A binder at this site on the GyrI-like small molecule binding domain-containing protein faces a mixed chemical problem. Aromatic and aliphatic side chains, which favor burial, lie among lysines and arginines, which need water or a polar partner. The binder here is a nanobody (VHH). All structures and binding outcomes described are computed, and none has been measured.

Target sequence: MTYDFKKEQKQFYKPGKKPELIDVPKMTYIVVRGKGNPNVDDSEYKRTIQLLYGIAYTIKMSKKGTHKIKDYFDFVVPPLEGLWWQDGNNGVDYTHKEKFEFISMIRVPDFVTQDVLDWAIKEASEKKDSDFSKVKLITLEEGKCVQVMHVGAYDDEPATIEKMKEFAKQNGVVPDYSEKRSHHEIYLSDPRRTKIENLKTVIRIPVK

Starting nanobody: EVQLVESGGGLVQAGGSLRLSCVASGIDIDGDGMAWYRQPPGNERDWVATIYPFATIYADSVKGRFTVSRDNAKNTLYLQMNSLEPEDTATYYCWDFDEDIWGQGTLVTVSS

A model of the two together, with the target as the first chain:
């Protein structure tokens, strides 16, 4: 039986189209930090995604190799996620994408320790002739957030974010952006194969 | 029975093109990590390209010449090979990571 985070923990991956409050517990991620406009050709963003998938699948496929990971269980590689911010902004400004900073991330099972990541970086780097050393391991407890399923183009997200802010106000909470609490997206659709109007993205905003 | 079947190999002149197909049956390949590998005569299997959700990566030796694509309606993985060189001569295999299944291979021979 292969563990699928989207099926076992639906509250984090399949919210409705109306904003809701949620408490996000501690989760383990592999991450790569970068900056710049994600939409340009050969962007740093696209390269960080390649690194994340290389490592995630190296860990998953260890089941077929000689390296044994303590407490390993097979899992479906979860959706790509991202934390986004712009220095000096409270939230994100879609009109100045060149100023984006981001942490691209993929959630991993808790059995993924630093030793597991160190092994995976060495293994992937040897096989793919690429430098995976930028991939880091973090644990993150986001805590109280407002989240919603956004359906449609990424550039239509400002309207969805305004609904989230109105919901927050009505519920007596305010956005809580800081160094450790950022605008968070979870990508459920592959934009290479999904019509723009059908793209599904979970947007999560930290609140207090 | 779960099966991957490669086809489209053959003899081609240097500079030519071929398109390989890997047809899956008994499984749905949508969303799976999959790869192309090749085994030159008398050598070990070498990685060619990998397709993930949200990413596709290529070995340096094939970048710009080879393209991987997937047609979910036909349950098929493709490898478009352009500007073929004699060094591309090999048996080409597809692999589904999630199912851990290899195809039987299809031979590509590139002549000078």
């Amino acid at each position: 039986m292969t563990y699928d985070f989207k099926k076992e923990q639906k509250q984090f991956y399949k919210p409705g189209k109306k904003p809701e409050l949620i408490d996000v517990p501690k989760m383990t991620y592999i991450v790569v930090r970068g900056k710049g406009n994600p939409n340009v050709d050969d962007s740093e963003y696209k390269r960080t995604i390649q690194l994340l998938y290389g490592i995630a699948y190296t860990i998953k496929m260890s089941k077929k190799g000689t390296h044994k990971i303590k407490d390993y269980f097979d899992f479906v590689v979860p959706p790509l996620e991202g934390l986004w911010w712009q220095d000096g902004n409270n939230g994100v400004d879609y009109t100045h994408k060149e100023k984006f900073e981001f942490i691209s991330m993929i959630r991993v099972p808790d059995f993924v320790t630093q030793d597991v990541l160190d092994w995976a970086i060495k293994e992937a780097s040897e096989k793919k002739d690429s430098d995976f050393s930028k991939v880091k391991l973090i644990t993150l407890e986001e805590g109280k957030c407002v989240q919603v399923m956004h359906v449609g183009a990424y550039d239509d997200e400002p309207a969805t974010i305004e609904k989230m802010k109105e919901f927050a106000k009505q519920n007596g909470v305010v956005p809580d952006y800081s160094e450790k609490r950022s605008h968070h997206e979870i990508y459920l659709s592959d934009p290479r194969r999904t019509k723009i109007e059908n793209l599904k993205t979970v947007i999560r905003i930290p609140v207090k | 029975e779960v099966q991957l079947v490669e086809s489209g190999g053959g003899l081609v002149q240097a500079g030519g093109s071929l398109r390989l197909s890997c047809v899956a049956s008994g499984i749905d390949i949508d969303g799976d990590g999959m790869a192309w590998y090749r085994q030159p005569p008398g050598n070990e299997r070498d990685w060619v390209a990998t397709i993930y959700p949200f990413a596709t990566i290529y070995a340096d030796s094939v970048k710009g010449r080879f393209t991987v694509s997937r047609d979910n309606a036909k349950n098929t993985l493709y490898l478009q090979m352009n500007s073929l060189e004699p060094e591309d001569t090999a048996t080409y295999y597809c692999w589904d990571f999630d199912e851990d299944i290899w195809g039987q291979g299809t031979l590509v021979t590139v002549s000078s």

Residues are numbered sequentially along each chain, without an antibody numbering scheme. Each mutant is made from and compared with the reference, the best design so far.

## Mutant 1: Phe54→Gly

Binder Phe54, in CDR2, rests against target Tyr53, Leu80, Tyr187, Ser189, Asp190 and Pro191. Once Phe54→Gly is introduced, the nanobody becomes a weaker predicted binder, and the starting design remains the reference. The mutant has no reliable modelled placement, probably because removing the ring leaves this pocket empty.

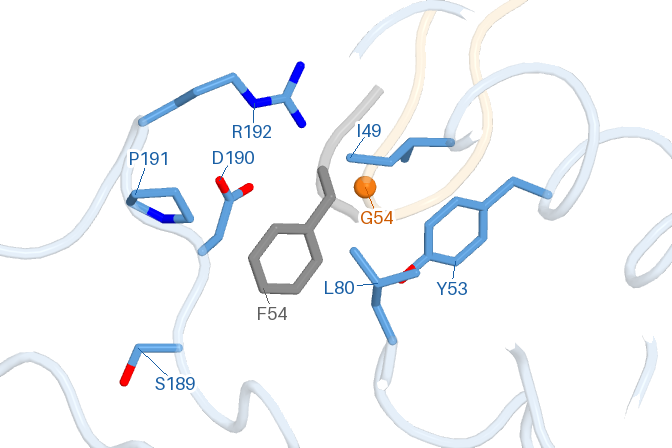
Phe54→Gly, with the old side chain in gray, the new residue in orange and target residues, including Tyr53, Leu80 and Pro191, in blue. Here and below, any dashes link polar atoms that lie close in one sampled model; some don't hold up in repeat predictions, and the text doesn't count them.

## Mutant 2: Gly33→Ala

Binder Gly33, in CDR1, only grazes target Tyr57. The Gly33→Ala mutant looks like an improvement in predicted binding and becomes the reference. The added methyl group sits against the target's Tyr57, plausibly filling a small gap, and alanine may also restrain the loop.

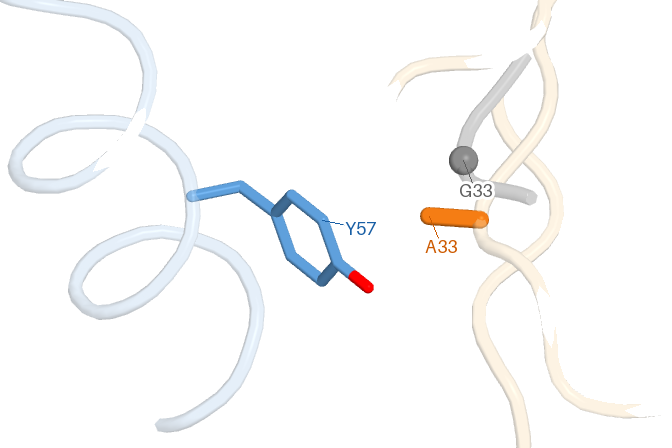
Gly33→Ala beside target Tyr57.

## Mutant 3: Phe54→Ile

This edit puts a β-branched aliphatic residue where binder Phe54 meets target Tyr53, Leu80 and Tyr187. Its predicted effect is to reduce binding, and it is not kept. No bound arrangement is modelled with confidence. Hydrophobicity alone seems insufficient, and branching next to the backbone may fit the pocket poorly.

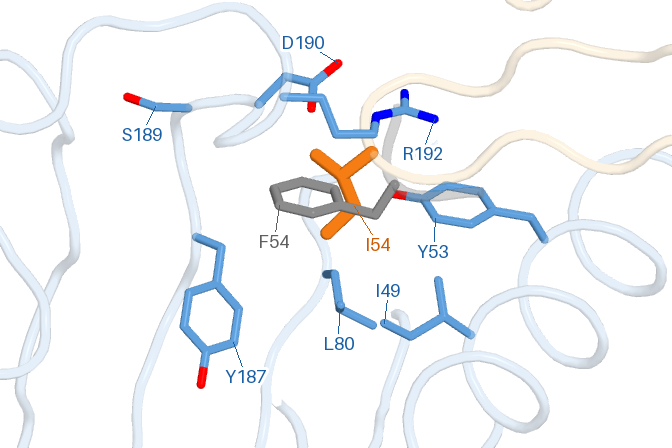
Phe54→Ile with target Tyr53, Leu80 and Tyr187.

## Mutant 4: Phe54→Arg

A cationic side chain replaces binder Phe54, which spans target Tyr53, Leu80, Tyr187 and the Ser189–Pro191 loop. With Phe54→Arg, computed binding comes out about equal to that of the reference, which is retained. Arginine preserves much of the packing, loses target Asp190 and hydrogen-bonds to the backbone of target Ser189. Its flat guanidinium group may stand in for the ring.

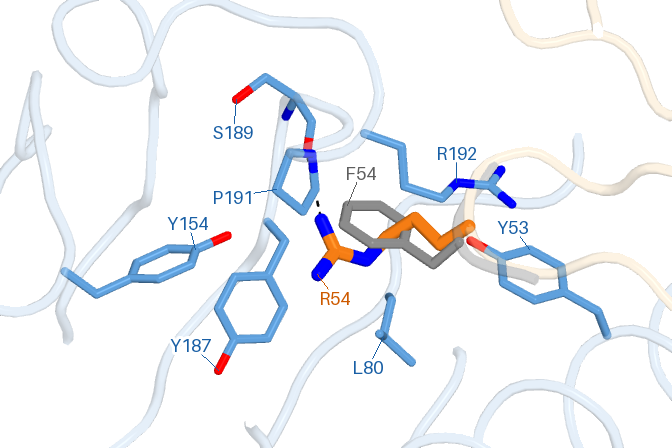
Phe54→Arg with target Tyr53, Tyr187 and Ser189.

## Mutant 5: Ile57→Tyr

Binder Ile57, in CDR2, lies against target Gln50 and Lys128. Put simply, Ile57→Tyr is predicted to make the nanobody hold less tightly, so isoleucine stays. The tyrosine keeps both contacts and adds a hydrogen bond to the backbone of target Gln50. Elsewhere, binder Asp98 gains target Val76, but binder Trp47 and Asp100 lose their packing against target Lys128 and Lys64, respectively. The rigid ring may shift how the nanobody sits.

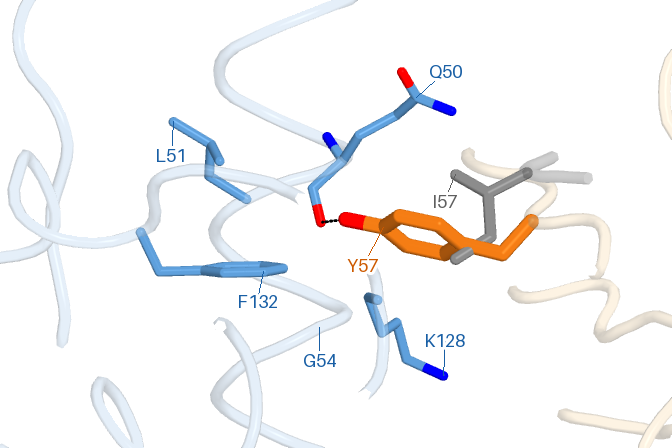
Ile57→Tyr with target Gln50, Lys128 and Phe132.

## Mutant 6: Gly31→Thr

Binder Gly31, in CDR1, makes marginal contact with target Arg193. Once Gly31→Thr is introduced, modelled binding is neither tighter nor weaker, and the reference stands. Threonine finds no consistent partner on the target, which suggests that this position contributes little.

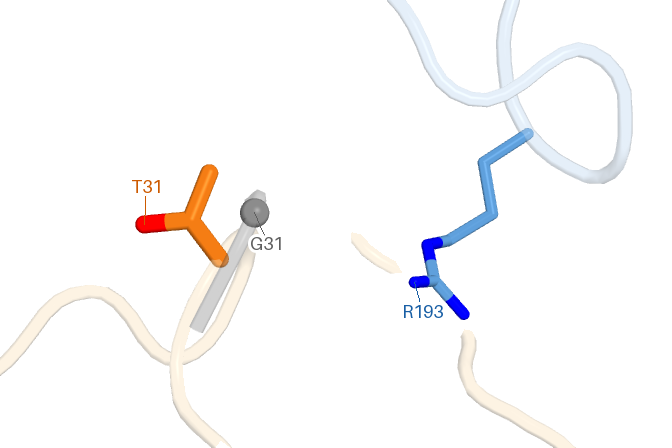
Gly31→Thr with target Arg193.

## Mutant 7: Pro53→Thr

Binder Pro53, in CDR2, leans on target Tyr53 and forms a backbone hydrogen bond with target Arg192. The Pro53→Thr mutant looks like a step backward in predicted affinity and is dropped. The hydrogen bond survives, but the packing is lost. Proline probably supplies a nonpolar surface and may also hold the loop in shape.

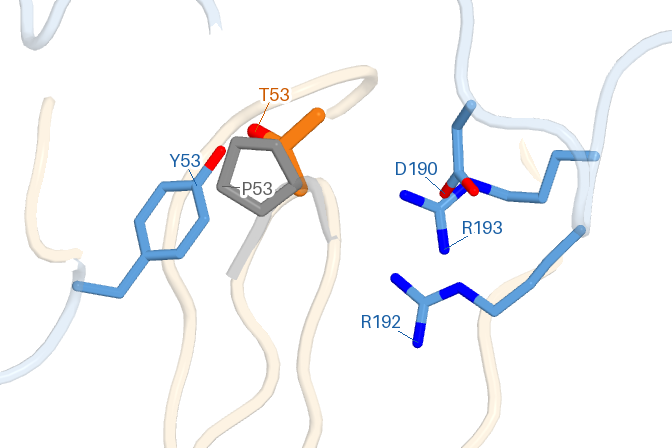
Pro53→Thr with target Tyr53 and Arg192.

## Mutant 8: Ala55→Lys

Binder Ala55, in CDR2, tucks against target Ile49 and Gln50. The predicted effect of Ala55→Lys is a large loss of binding, and the reference is unchanged. The mutant cannot be placed reliably. A long, charged side chain probably does not fit where a methyl group meets the helix, and nearby basic residues on the target may repel it.

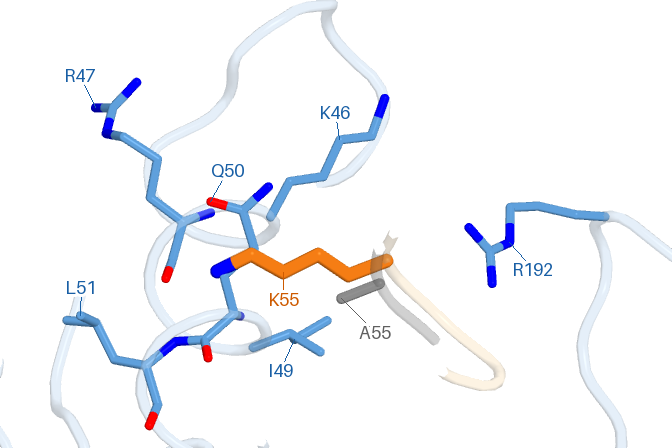
Ala55→Lys laid onto the earlier design's pose, with target Lys46, Ile49, Gln50 and Arg192.

## Mutant 9: Thr56→Asn

Binder Thr56, in CDR2, forms a backbone hydrogen bond with target Gln50 and also hydrogen-bonds to target Arg192. With Thr56→Asn, expected binding comes out level with the reference, so threonine stays. Asparagine keeps these bonds, suggesting that either small polar residue can serve.

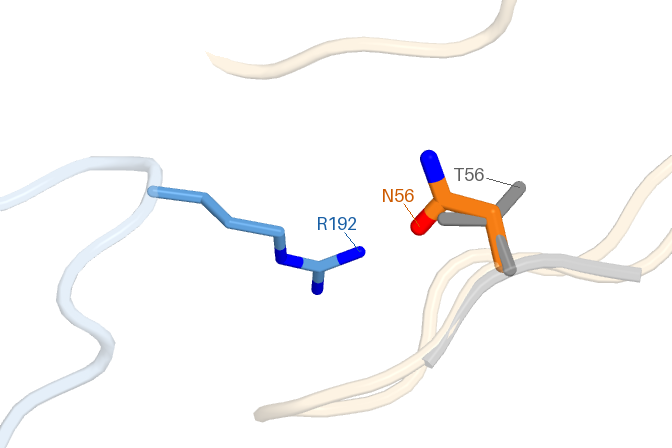
Thr56→Asn beside target Arg192.

## Mutant 10: Tyr52→Leu

Binder Tyr52, in CDR2, nestles against target Tyr53 and Tyr57 and makes a backbone hydrogen bond with target Arg192. In short, Tyr52→Leu is predicted to loosen binding greatly, and it is discarded. No dependable complex emerges. Leucine likely lacks the reach and flat face needed to meet the target's rings.

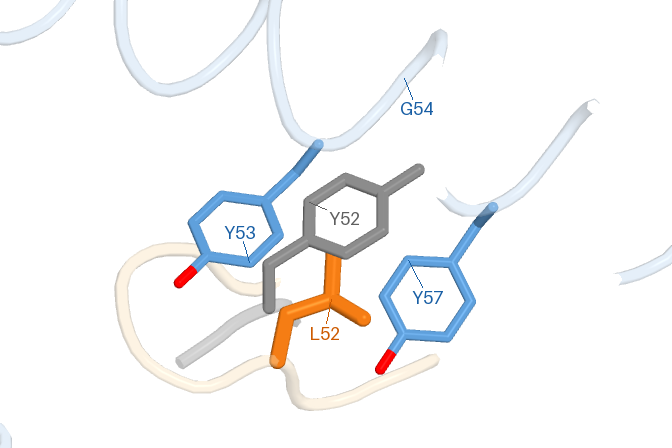
Tyr52→Leu with target Tyr53, Gly54 and Tyr57.

## Mutant 11: Phe54→Lys

Lysine replaces binder Phe54 in the pocket formed by target Tyr53, Leu80, Tyr187 and Ser189–Pro191. Once this edit is introduced, the nanobody becomes a weaker predicted binder, and phenylalanine is retained. Like arginine, lysine contacts the first three residues and hydrogen-bonds to the backbone of target Ser189, but it misses target Pro191. Since both are cationic, the difference probably reflects lysine's narrower tip filling the pocket less well.

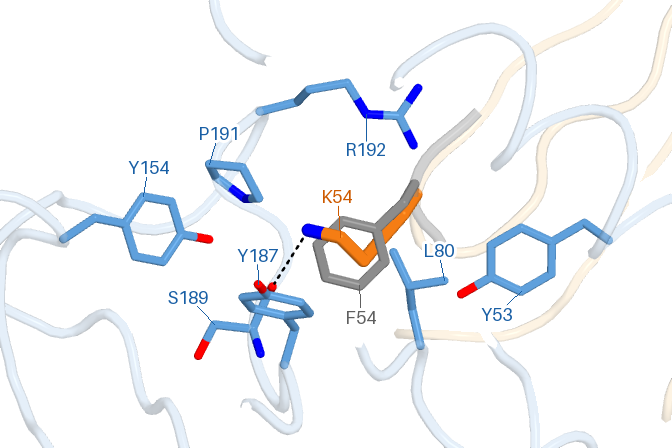
Phe54→Lys with target Tyr53, Tyr187, Ser189 and Pro191.

## Mutant 12: Phe97→Met

Binder Phe97, in CDR3, contacts target Tyr57 and Met61. The Phe97→Met mutant looks like a large improvement in predicted binding and becomes the reference. Methionine keeps the contact with target Tyr57 and gives up Met61, while neighboring binder Asp98 now also settles against that tyrosine. A slimmer, flexible side chain may let CDR3 seat better, although the contacts alone do not explain the size of the gain.

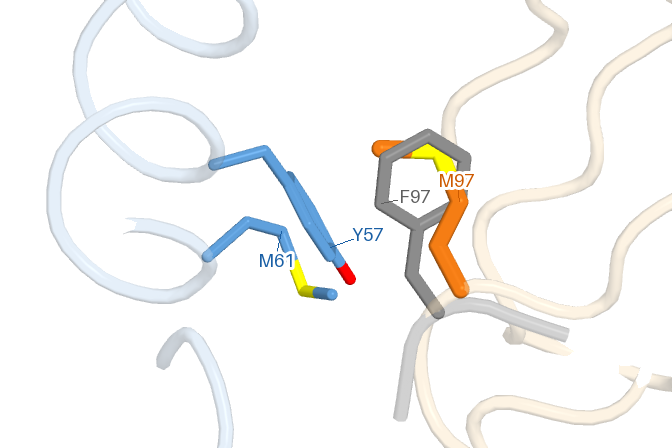
Phe97→Met with target Tyr57 and Met61.

## Mutant 13: Tyr52→Thr

In the current reference, binder Tyr52 covers target Tyr53, Gly54 and Tyr57 and retains its backbone bond with target Arg192. The computed effect of Tyr52→Thr is a sharp reduction in binding, and the edit is not carried forward. The mutant's position on the target is uncertain. Threonine's hydroxyl apparently cannot compensate for the missing ring.

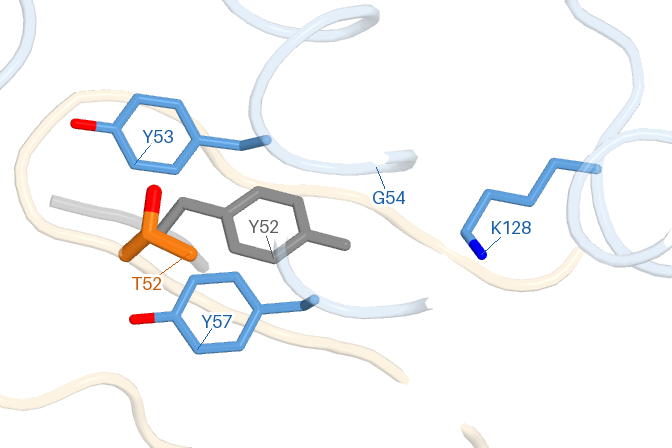
Tyr52→Thr with target Tyr53, Gly54 and Tyr57.

## Mutant 14: Asp100→Gln

Binder Asp100, in CDR3, lies against target Lys64 and forms a salt bridge with it. With Asp100→Gln, predicted binding comes out weaker than for the reference, which is kept. Glutamine touches target Met61, Lys63 and Lys64, but the salt bridge is gone. Charge pairing seems to matter more than broader contact on this lysine-rich stretch.

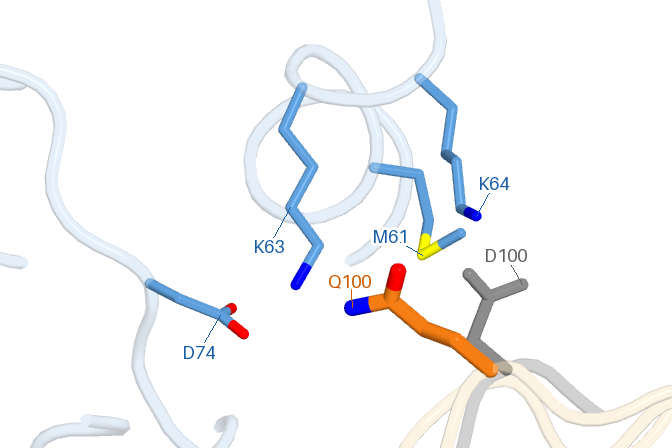
Asp100→Gln with target Met61, Lys63 and Lys64.

## Mutant 15: Ile57→Met

An unbranched side chain replaces binder Ile57, which touches target Gln50 and Lys128. Put simply, Ile57→Met is predicted to make the nanobody hold more tightly, and this mutant becomes the reference. Methionine stays against target Gln50 and exchanges target Lys128 for Phe132. Its flexibility probably lets it reach this nonpolar partner without the disturbance seen with tyrosine.

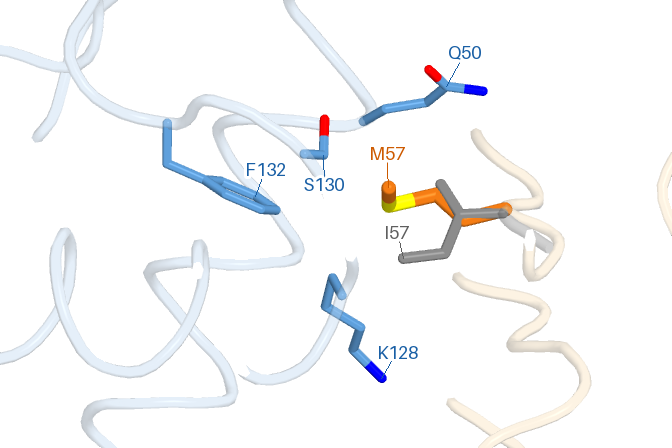
Ile57→Met with target Gln50, Lys128 and Phe132.

## Mutant 16: Phe54→Leu

Leucine takes the place of binder Phe54 among target Tyr53, Leu80, Tyr187 and Ser189–Pro191. The mutant looks essentially unchanged in predicted affinity and is not adopted. Leucine keeps only target Tyr53, Leu80 and Asp190, while binder Tyr52 picks up target Gly54, a contact that varies between models. Branching farther from the backbone may let leucine fit where isoleucine does not.

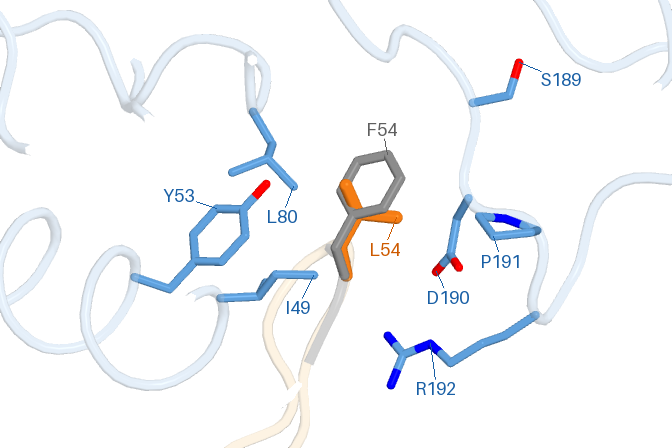
Phe54→Leu with target Tyr53, Leu80 and Asp190.

## Mutant 17: Tyr52→Ala

This edit removes the ring with which binder Tyr52 meets target Tyr53 and Tyr57. Its predicted effect is to reduce binding greatly, and the reference stands. The model again finds no trustworthy placement, consistent with the ring acting as an anchor.

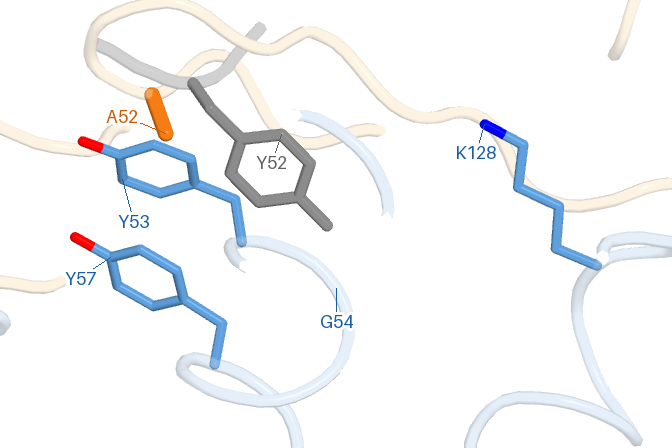
Tyr52→Ala with target Tyr53, Gly54 and Tyr57.

## The final design and the site's preferences

The best design carries Gly33→Ala + Ile57→Met + Phe97→Met. It is predicted to bind far better than the starting nanobody, and its interface is modelled with confidence.

Final sequence: EVQLVESGGGLVQAGGSLRLSCVASGIDIDGDAMAWYRQPPGNERDWVATIYPFATMYADSVKGRFTVSRDNAKNTLYLQMNSLEPEDTATYYCWDMDEDIWGQGTLVTVSS

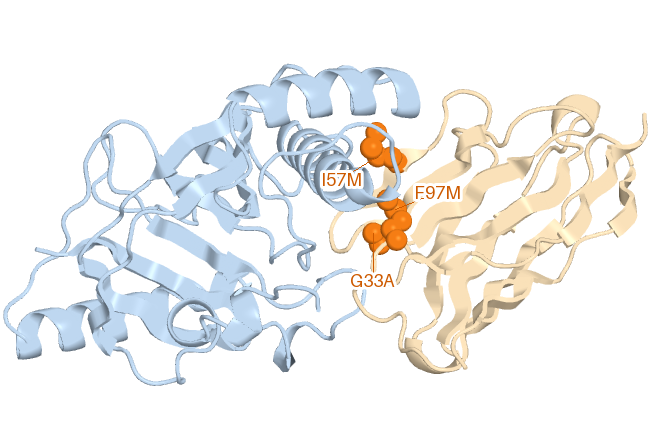
The whole final complex, with the target in pale blue, the binder in pale orange and the side chains that differ from the start as orange spheres.

The predictions favor an interface anchored by CDR2. Binder position 52 needs its tyrosine against target Tyr53 and Tyr57, supported by proline at 53 and a small residue at 55. Binder position 54 prefers a side chain that broadens away from the backbone, with phenylalanine, arginine and leucine about equivalent, while 56 accepts threonine or asparagine as a hydrogen-bonding residue.

Around this core, the predictions favor binder Ala33 and Met97 against target Tyr57, flexible binder Met57 reaching target Phe132, and the negative charge of binder Asp100 opposite target Lys64. On the binder, they argue against smaller nonaromatic residues at 52, threonine at 53, glycine, isoleucine or lysine at 54, lysine at 55, tyrosine at 57, and loss of the charge at 100.